Interviewer: The target is a sensory transduction regulator from Deinococcus, or possibly one domain of it: MTEQKAVKVARPRSRTAVVKEAVSPMIALRTMLEAHGFSVQDDPEVGLSFMFEGGQYYLPLQSGDQEFYHLLFPNFWALDSDEEYGRALFACDAVNREAKLVKVHTAKSDVWAGVEALHASPEAFIAQLPRYLVLVQEAVRAFREVMLAALEEIEVAAGVS

The starting binder is a nanobody: QVQLQESGGGLVQPGGSLRLSCAASGRIPSRDIVSWFRQAPGKEREFVATANWSSDSAFYADSVQGRFTVSRDNAKNTVYLQMNSLKPEDTAVYYCAIREIGGLGSSSRYWGQGTQVTVSS

Predicted structure:
Amino acid sequence: MTEQKAVKVARPRSRTAVVKEAVSPMIALRTMLEAHGFSVQDDPEVGLSFMFEGGQYYLPLQSGDQEFYHLLFPNFWALDSDEEYGRALFACDAVNREAKLVKVHTAKSDVWAGVEALHASPEAFIAQLPRYLVLVQEAVRAFREVMLAALEEIEVAAGVS
Amino acid sequence: QVQLQESGGGLVQPGGSLRLSCAASGRIPSRDIVSWFRQAPGKEREFVATANWSSDSAFYADSVQGRFTVSRDNAKNTVYLQMNSLKPEDTAVYYCAIREIGGLGSSSRYWGQGTQVTVSS
Repeated sequence: MTEQKAVKVARPRSRTAVVKEAVSPMIALRTMLEAHGFSVQDDPEVGLSFMFEGGQYYLPLQSGDQEFYHLLFPNFWALDSDEEYGRALFACDAVNREAKLVKVHTAKSDVWAGVEALHASPEAFIAQLPRYLVLVQEAVRAFREVMLAALEEIEVAAGVS
Repeated sequence: QVQLQESGGGLVQPGGSLRLSCAASGRIPSRDIVSWFRQAPGKEREFVATANWSSDSAFYADSVQGRFTVSRDNAKNTVYLQMNSLKPEDTAVYYCAIREIGGLGSSSRYWGQGTQVTVSS
């Protein structure tokens, strides 16, 4: 257990910097998520994760831009063939043309959805998180609907209904 | 209720081109999809292409990939099927259809009346 280096009491560098370095955006996010009743997992390679309405969502590790926040819903549709991959690209475009704030895209052999947004603080992001979760769920539902509709077009034409 | 009218079919030589039109009589929601199908005499109806009504993004049957392209003219409320490098096996009646996203299978699809394409020497 080598975390003691990261947990040691931070030495003051400057009066203002000491306060900011003691409370990182990720620590603040975890604290606020737990205060709202989420069971949060902290993965040092990925970031925070939590369950919401049967799905596992992620807040990836903060980048150098401290105003950038990312809600990620990865791997919600596995892609098992070239035909399915082609339909997924079509479905991603169909959804992204209409979805507010959400990007849906292929990643390797899966489909991902996420919201990327700028906020002045972790508190501001958390205040919007319920809305972002709804937007992601709506985009995922729309993606699934397009995938199934496109498959039915192929199957009806082939006499398979 | 929206009505669909295909046009632009005709007789063309192998290797030639045709552009089919699918004109809608009323507003189509931007999320709805348009599909092209074809049916040759004595054969089952075959999927050709599916596109979003509001975009050029499309998915094609393998038999036409790279030769057929969907496009649109928003001002005319019309979707096109550009058919290049035509072959005798492309001979068929071509149909367009609109499918509502979130509809219940075939009951939510609107069909046009079809336009004949004949590829022959």

Where does it sit?

Designer: On a helical surface, where the target's hydrophobic F90 and I154 lie among charged residues such as R97, E98, E152 and E153. All structures and binding outcomes here are computed, not measured. Numbering runs sequentially along each chain, without an antibody scheme.

Interviewer: Is binding impaired by the nanobody changes R99K, I101V, G102R and S106D?

Designer: Yes, it's predicted to be. In CDR3, R99 forms salt bridges with the target's E152 and E153. The candidate has no reliable placement, so contacts can't identify the cause.

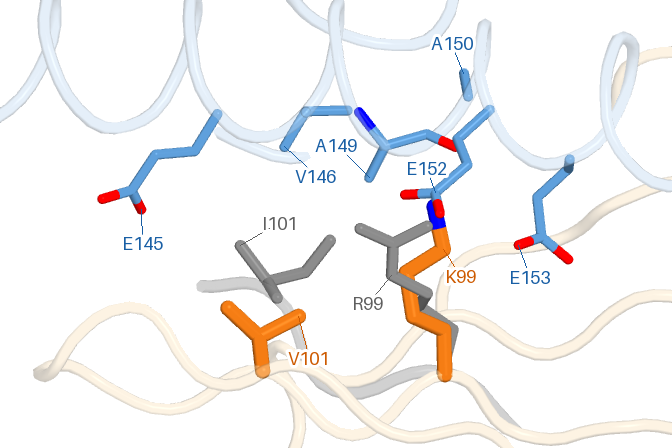
R99K and I101V overlaid on the earlier pose near E145, E152 and E153, with old side chains gray, new ones orange and target residues blue. In every panel, a dashed line is a polar contact in that particular model; the discussion ignores those that don't recur across predictions.

Interviewer: Would a candidate with S35F, T50I, S55T and I101L beat the starting design?

Designer: Probably not; it's expected to fall short, and its pose is uncertain. Phenylalanine can't make the hydrogen bond that S35, in CDR1, offers the target's E153, which may contribute.

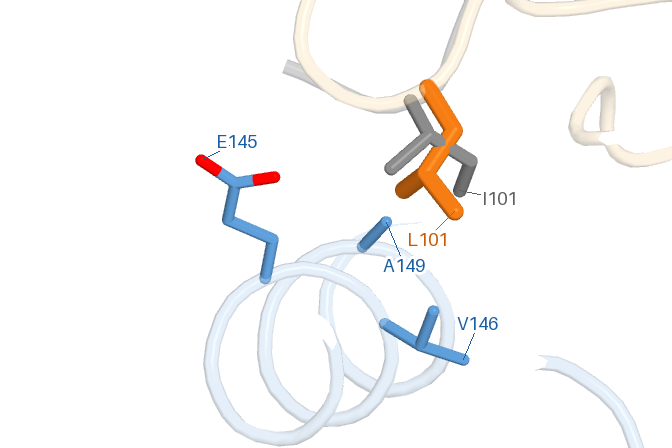
I101L overlaid on the earlier pose near E145, V146 and A149.

Interviewer: With S35G, S54D and S55A, would it lose grip?

Designer: Yes, its predicted grip loosens, with no dependable pose. The changes remove hydroxyls that bond to the target's E153 and, from S54 in CDR2, to R97. Aspartate could pair with that arginine, but no rescue is evident.

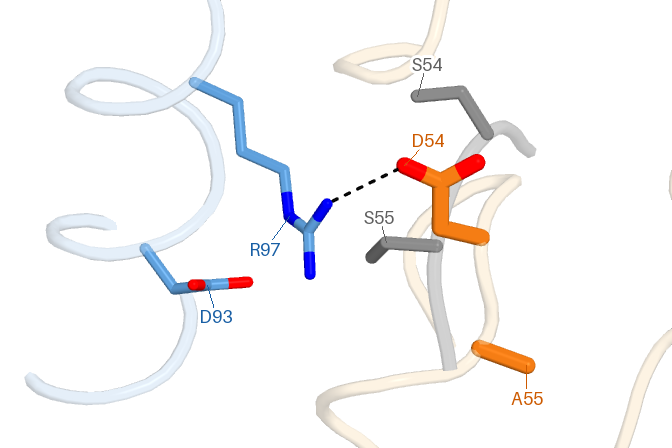
S54D and S55A beside D93 and R97.

Interviewer: Do S54G, F59W and I101L improve binding?

Designer: No, predicted binding drops. F59, in CDR2, rests against the target's R87 and I154. Tryptophan might crowd that spot, but the placement is too uncertain to tell.

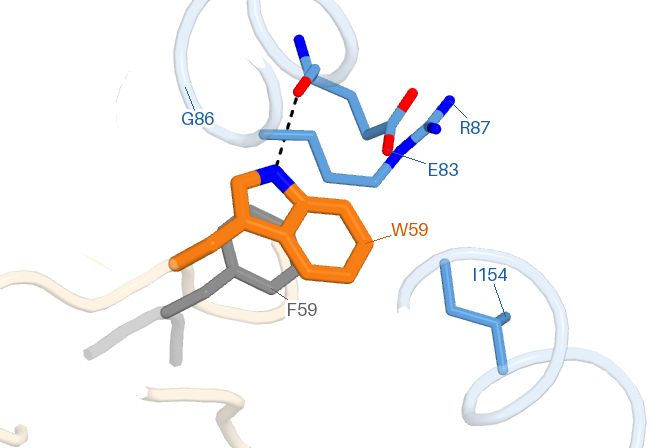
F59W near G86, R87 and I154.

Interviewer: Is binding impaired by S30D, I33H, N52D and R109H?

Designer: Yes, the prediction is weaker, with no settled pose. Aspartate replaces a hydrogen-bond partner of the target's E98, and mostly neutral histidine replaces R109's salt bridge to E153. Both plausibly suit these acids poorly. The starting design remains the current lead.

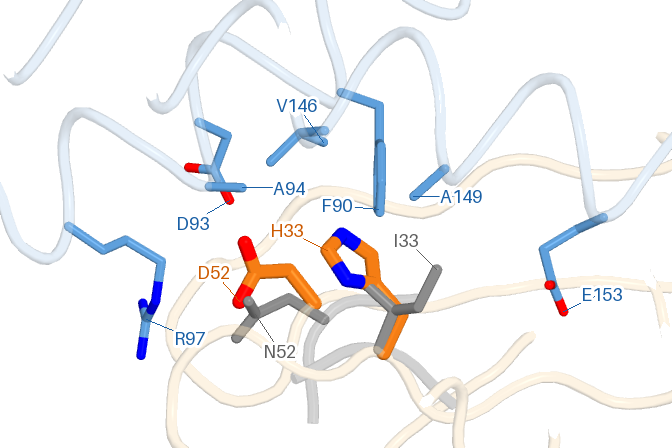
N52D and I33H overlaid on the earlier pose near F90, D93 and E153.

Interviewer: Would I33L with F59L beat the current lead?

Designer: Most likely, and by a large predicted margin. In CDR1, position 33 keeps the target's F90 and trades E153 for A149 and A150. Position 59 keeps R87 and trades I154 for F90. Two leucines flanking that ring may bury it better, outweighing a lost hydrogen bond from S54 to R97. Neither change is tested alone, and both carry forward.

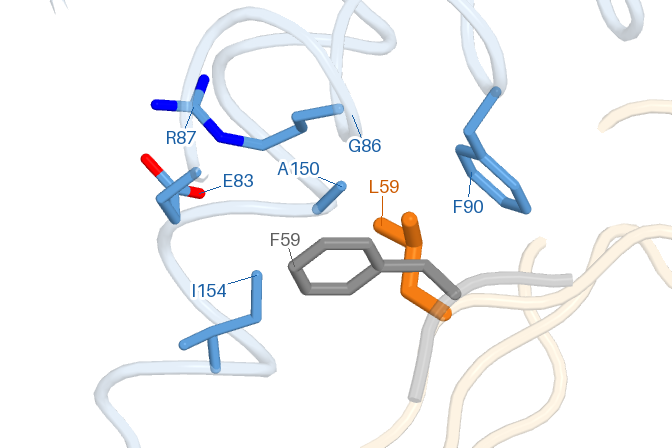
F59L near R87, F90 and I154.

Interviewer: With L33F, L59F and S106D, would it lose grip?

Designer: Yes, the modelled grip loosens. Both rings touch more of the target, adding V146 and E153 at position 33, and A150 and I154 at 59. But backbone hydrogen bonds to the target's R97 and S161 disappear. More contact needn't mean better fit.

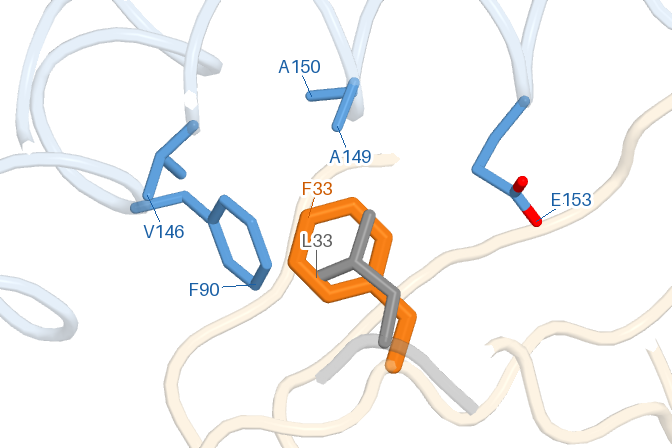
L33F among F90, V146, A149, A150 and E153.

Interviewer: Do L33M, S55N, L59V and G102R improve binding?

Designer: No, predicted binding is far worse. The nanobody adopts a different pose, with M33 against the target's E45 and V46, and V59 against L61. Both have left F90, and position 55 loses its hydrogen bond to D93.

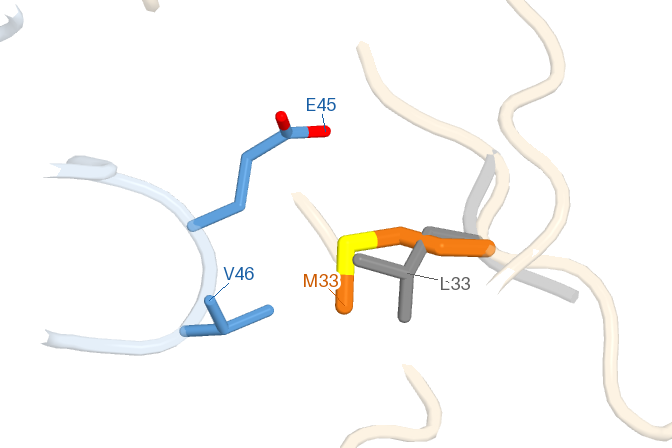
L33M near E45 and V46, with the old binder overlaid on the new pose.

Interviewer: Is binding impaired by A58V, R99N and R109K?

Designer: Yes, severely in the prediction, and no trustworthy pose emerges. The nanobody's R99 and R109 pair with the target's E152 and E153, respectively. Asparagine drops one charge and lysine shortens the other's reach, possibly weakening that attraction.

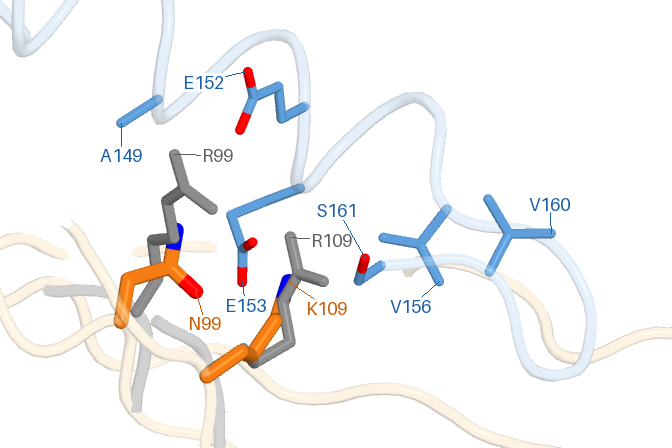
R99N and R109K overlaid on the earlier pose near E152 and E153.

Interviewer: Would S30D, R31K, N52T and S106R beat the current lead?

Designer: Probably not; they're predicted to be about even. D30 puts a negative charge near the target's E98, K31 only grazes that residue, and R106 loses the backbone bond to S161. T52 keeps the contact with A94. The contacts don't explain why this costs so little. The current lead stays.

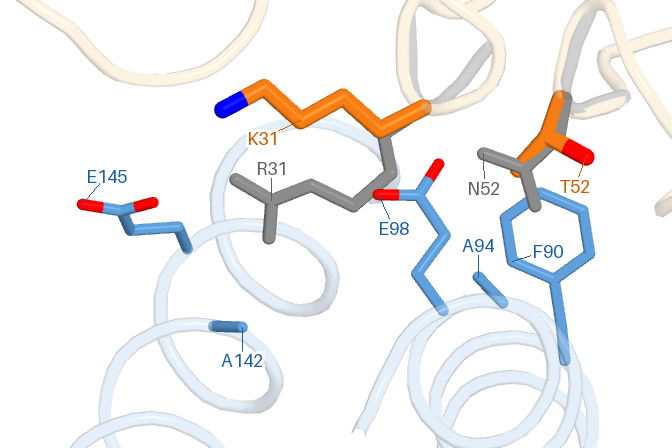
N52T and R31K near A94 and E98.

Interviewer: With N52A, R99K, I101V and L104K, would it lose grip?

Designer: No, its predicted grip tightens, and all four carry forward. K99 keeps the salt bridge to the target's E152 and lies along A149, E152 and E153. V101 retains E145 and V146, A52 eases off A94, and K104 brushes E152, which gains a hydrogen bond from the nanobody's G105 backbone. The loop may settle better against these acids. R99K and I101V also appeared in the first candidate, so context seems to matter.

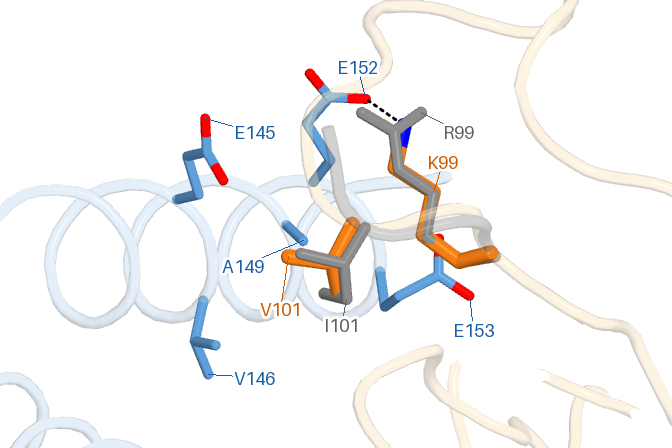
R99K and I101V near E145, V146, A149, E152 and E153.

Interviewer: Do S55G, L59F and K99R improve binding?

Designer: No, computed binding falls sharply. F59 adds the target's G86 and I154, while R99 gives up A149 and the G105 bond to E152 vanishes. G55 loses the bond to D93, though the nanobody's S57 takes it over and D56 pairs with R97. The larger side chains may fit less well, but neither is isolated.

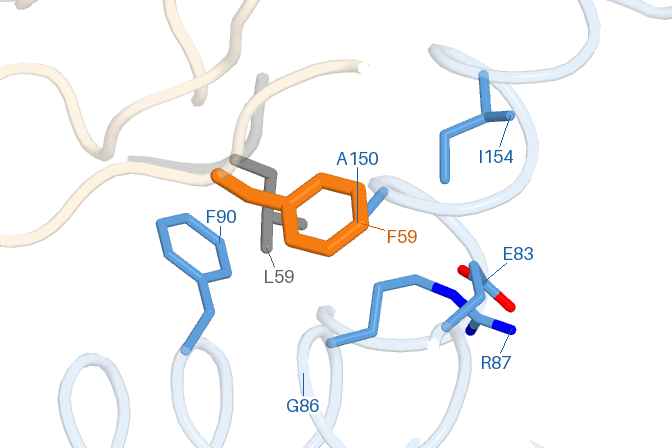
L59F near G86, R87, F90 and I154.

Interviewer: Is binding impaired by S35G, S54A and S55E?

Designer: Yes, it's predicted to weaken. E55 gains a salt bridge with the target's R97, but hydrogen bonds to E153, R97 and D93 are lost. The new charge pair apparently doesn't compensate.

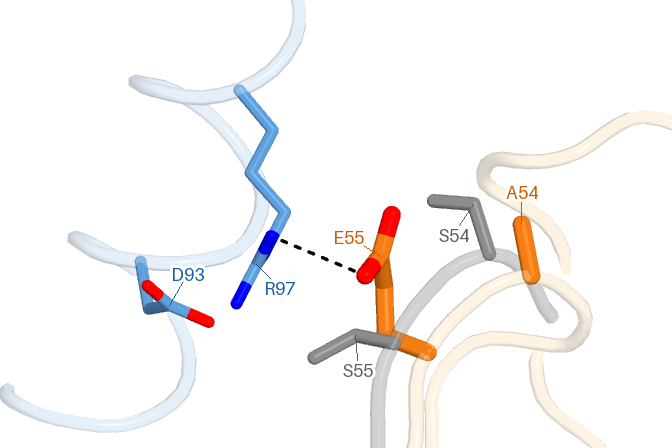
S55E and S54A beside D93 and R97.

Interviewer: Would S35K, S54G, S55A and S57L beat the current lead?

Designer: Probably not; it's expected to fall far short, with no reliable placement. These serines include the hydrogen-bond partners of the target's E153, R97 and D93. Lysine complements E153 in charge, yet may be too long at position 35.

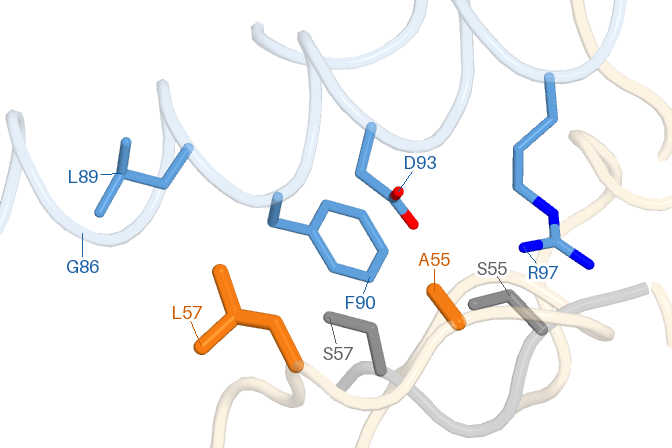
S57L and S55A near F90, D93 and R97.

Interviewer: With S35Y, A58R and L59Q, would it lose grip?

Designer: Yes, the predicted grip loosens greatly, and the pose is unresolved. Glutamine puts a polar group where leucine covers the target's F90, and tyrosine is much bulkier than the serine bonding to E153. Either could hurt.

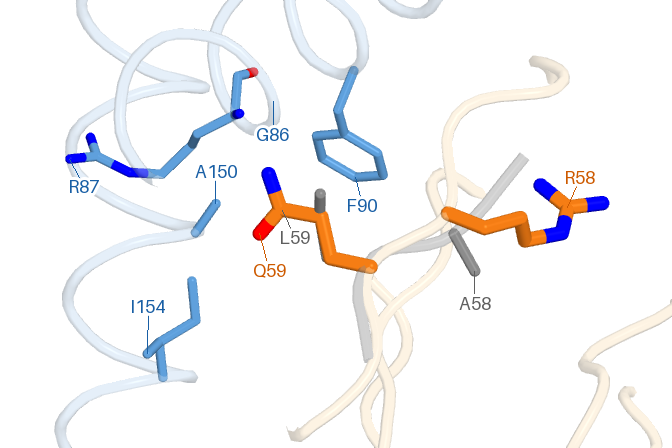
L59Q and A58R overlaid on the earlier pose near R87 and F90.

Interviewer: Do R31L, S55G and V101I improve binding?

Designer: Yes, predicted binding goes up, and all three carry forward. L31 exchanges a salt bridge with the target's E98 for close contact with A94 and E98, while I101 adds A149. With G55, the nanobody's D56 again pairs with R97, and S57 bonds to D93. That rearrangement also occurred in a much weaker candidate, so the added nonpolar contact may be what helps.

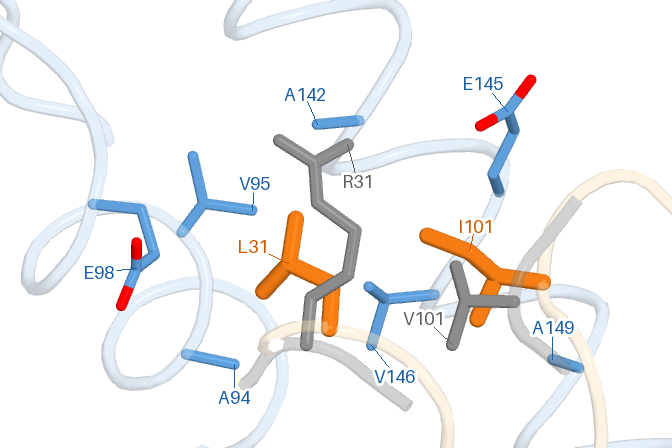
V101I and R31L near A94, E98, V146 and A149.

Interviewer: Is binding impaired by A58D, L59F, I101L and K104R?

Designer: Yes, heavily in the prediction, and no credible pose remains. The changes reshape side chains touching the target's F90 and V146 and add an acid beside position 59. Blame can't be assigned, though every candidate restoring F59 does worse.

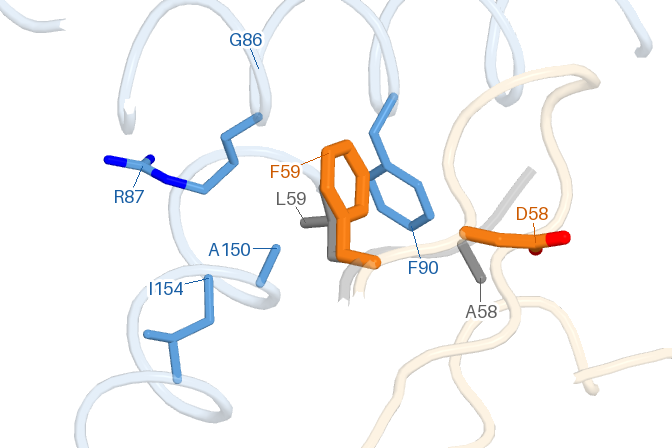
L59F and A58D overlaid on the earlier pose near R87, F90 and I154.

Interviewer: Which design is best overall?

Designer: The current lead, carrying R31L, I33L, N52A, S55G, F59L, R99K and L104K, with position 101 back to isoleucine. It has a confidently modelled interface and is predicted to bind far better than the start: QVQLQESGGGLVQPGGSLRLSCAASGRIPSLDLVSWFRQAPGKEREFVATAAWSGDSALYADSVQGRFTVSRDNAKNTVYLQMNSLKPEDTAVYYCAIKEIGGKGSSSRYWGQGTQVTVSS

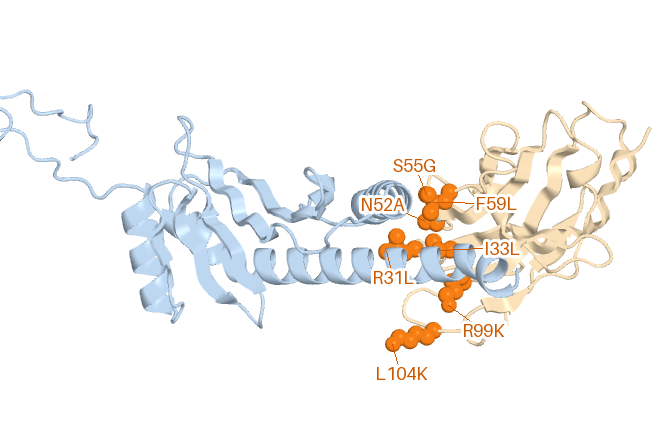
The final complex, with the target pale blue, the binder pale orange and side chains differing from the start as orange spheres.

Interviewer: What does this target want from a binder?

Designer: The predictions favor medium-sized aliphatic side chains: leucines at 33 and 59 around the target's F90, leucine at 31 against A94, and isoleucine at 101 over V146 and A149. The nanobody's framework F37 and F47 extend that cover to V156 and I154.

They also favor matched polar partners. The nanobody's K99 and R109 pair with the target's E152 and E153, and S35 bonds to E153. In CDR2, D56 and the S54 backbone hold the target's R97, while S57 bonds to D93.

They lean against aromatics at 33 or 59, replacing S35 or S54, and removing positive charge at 99 or 109. Because changes always come in groups, these preferences are inferences about individual positions.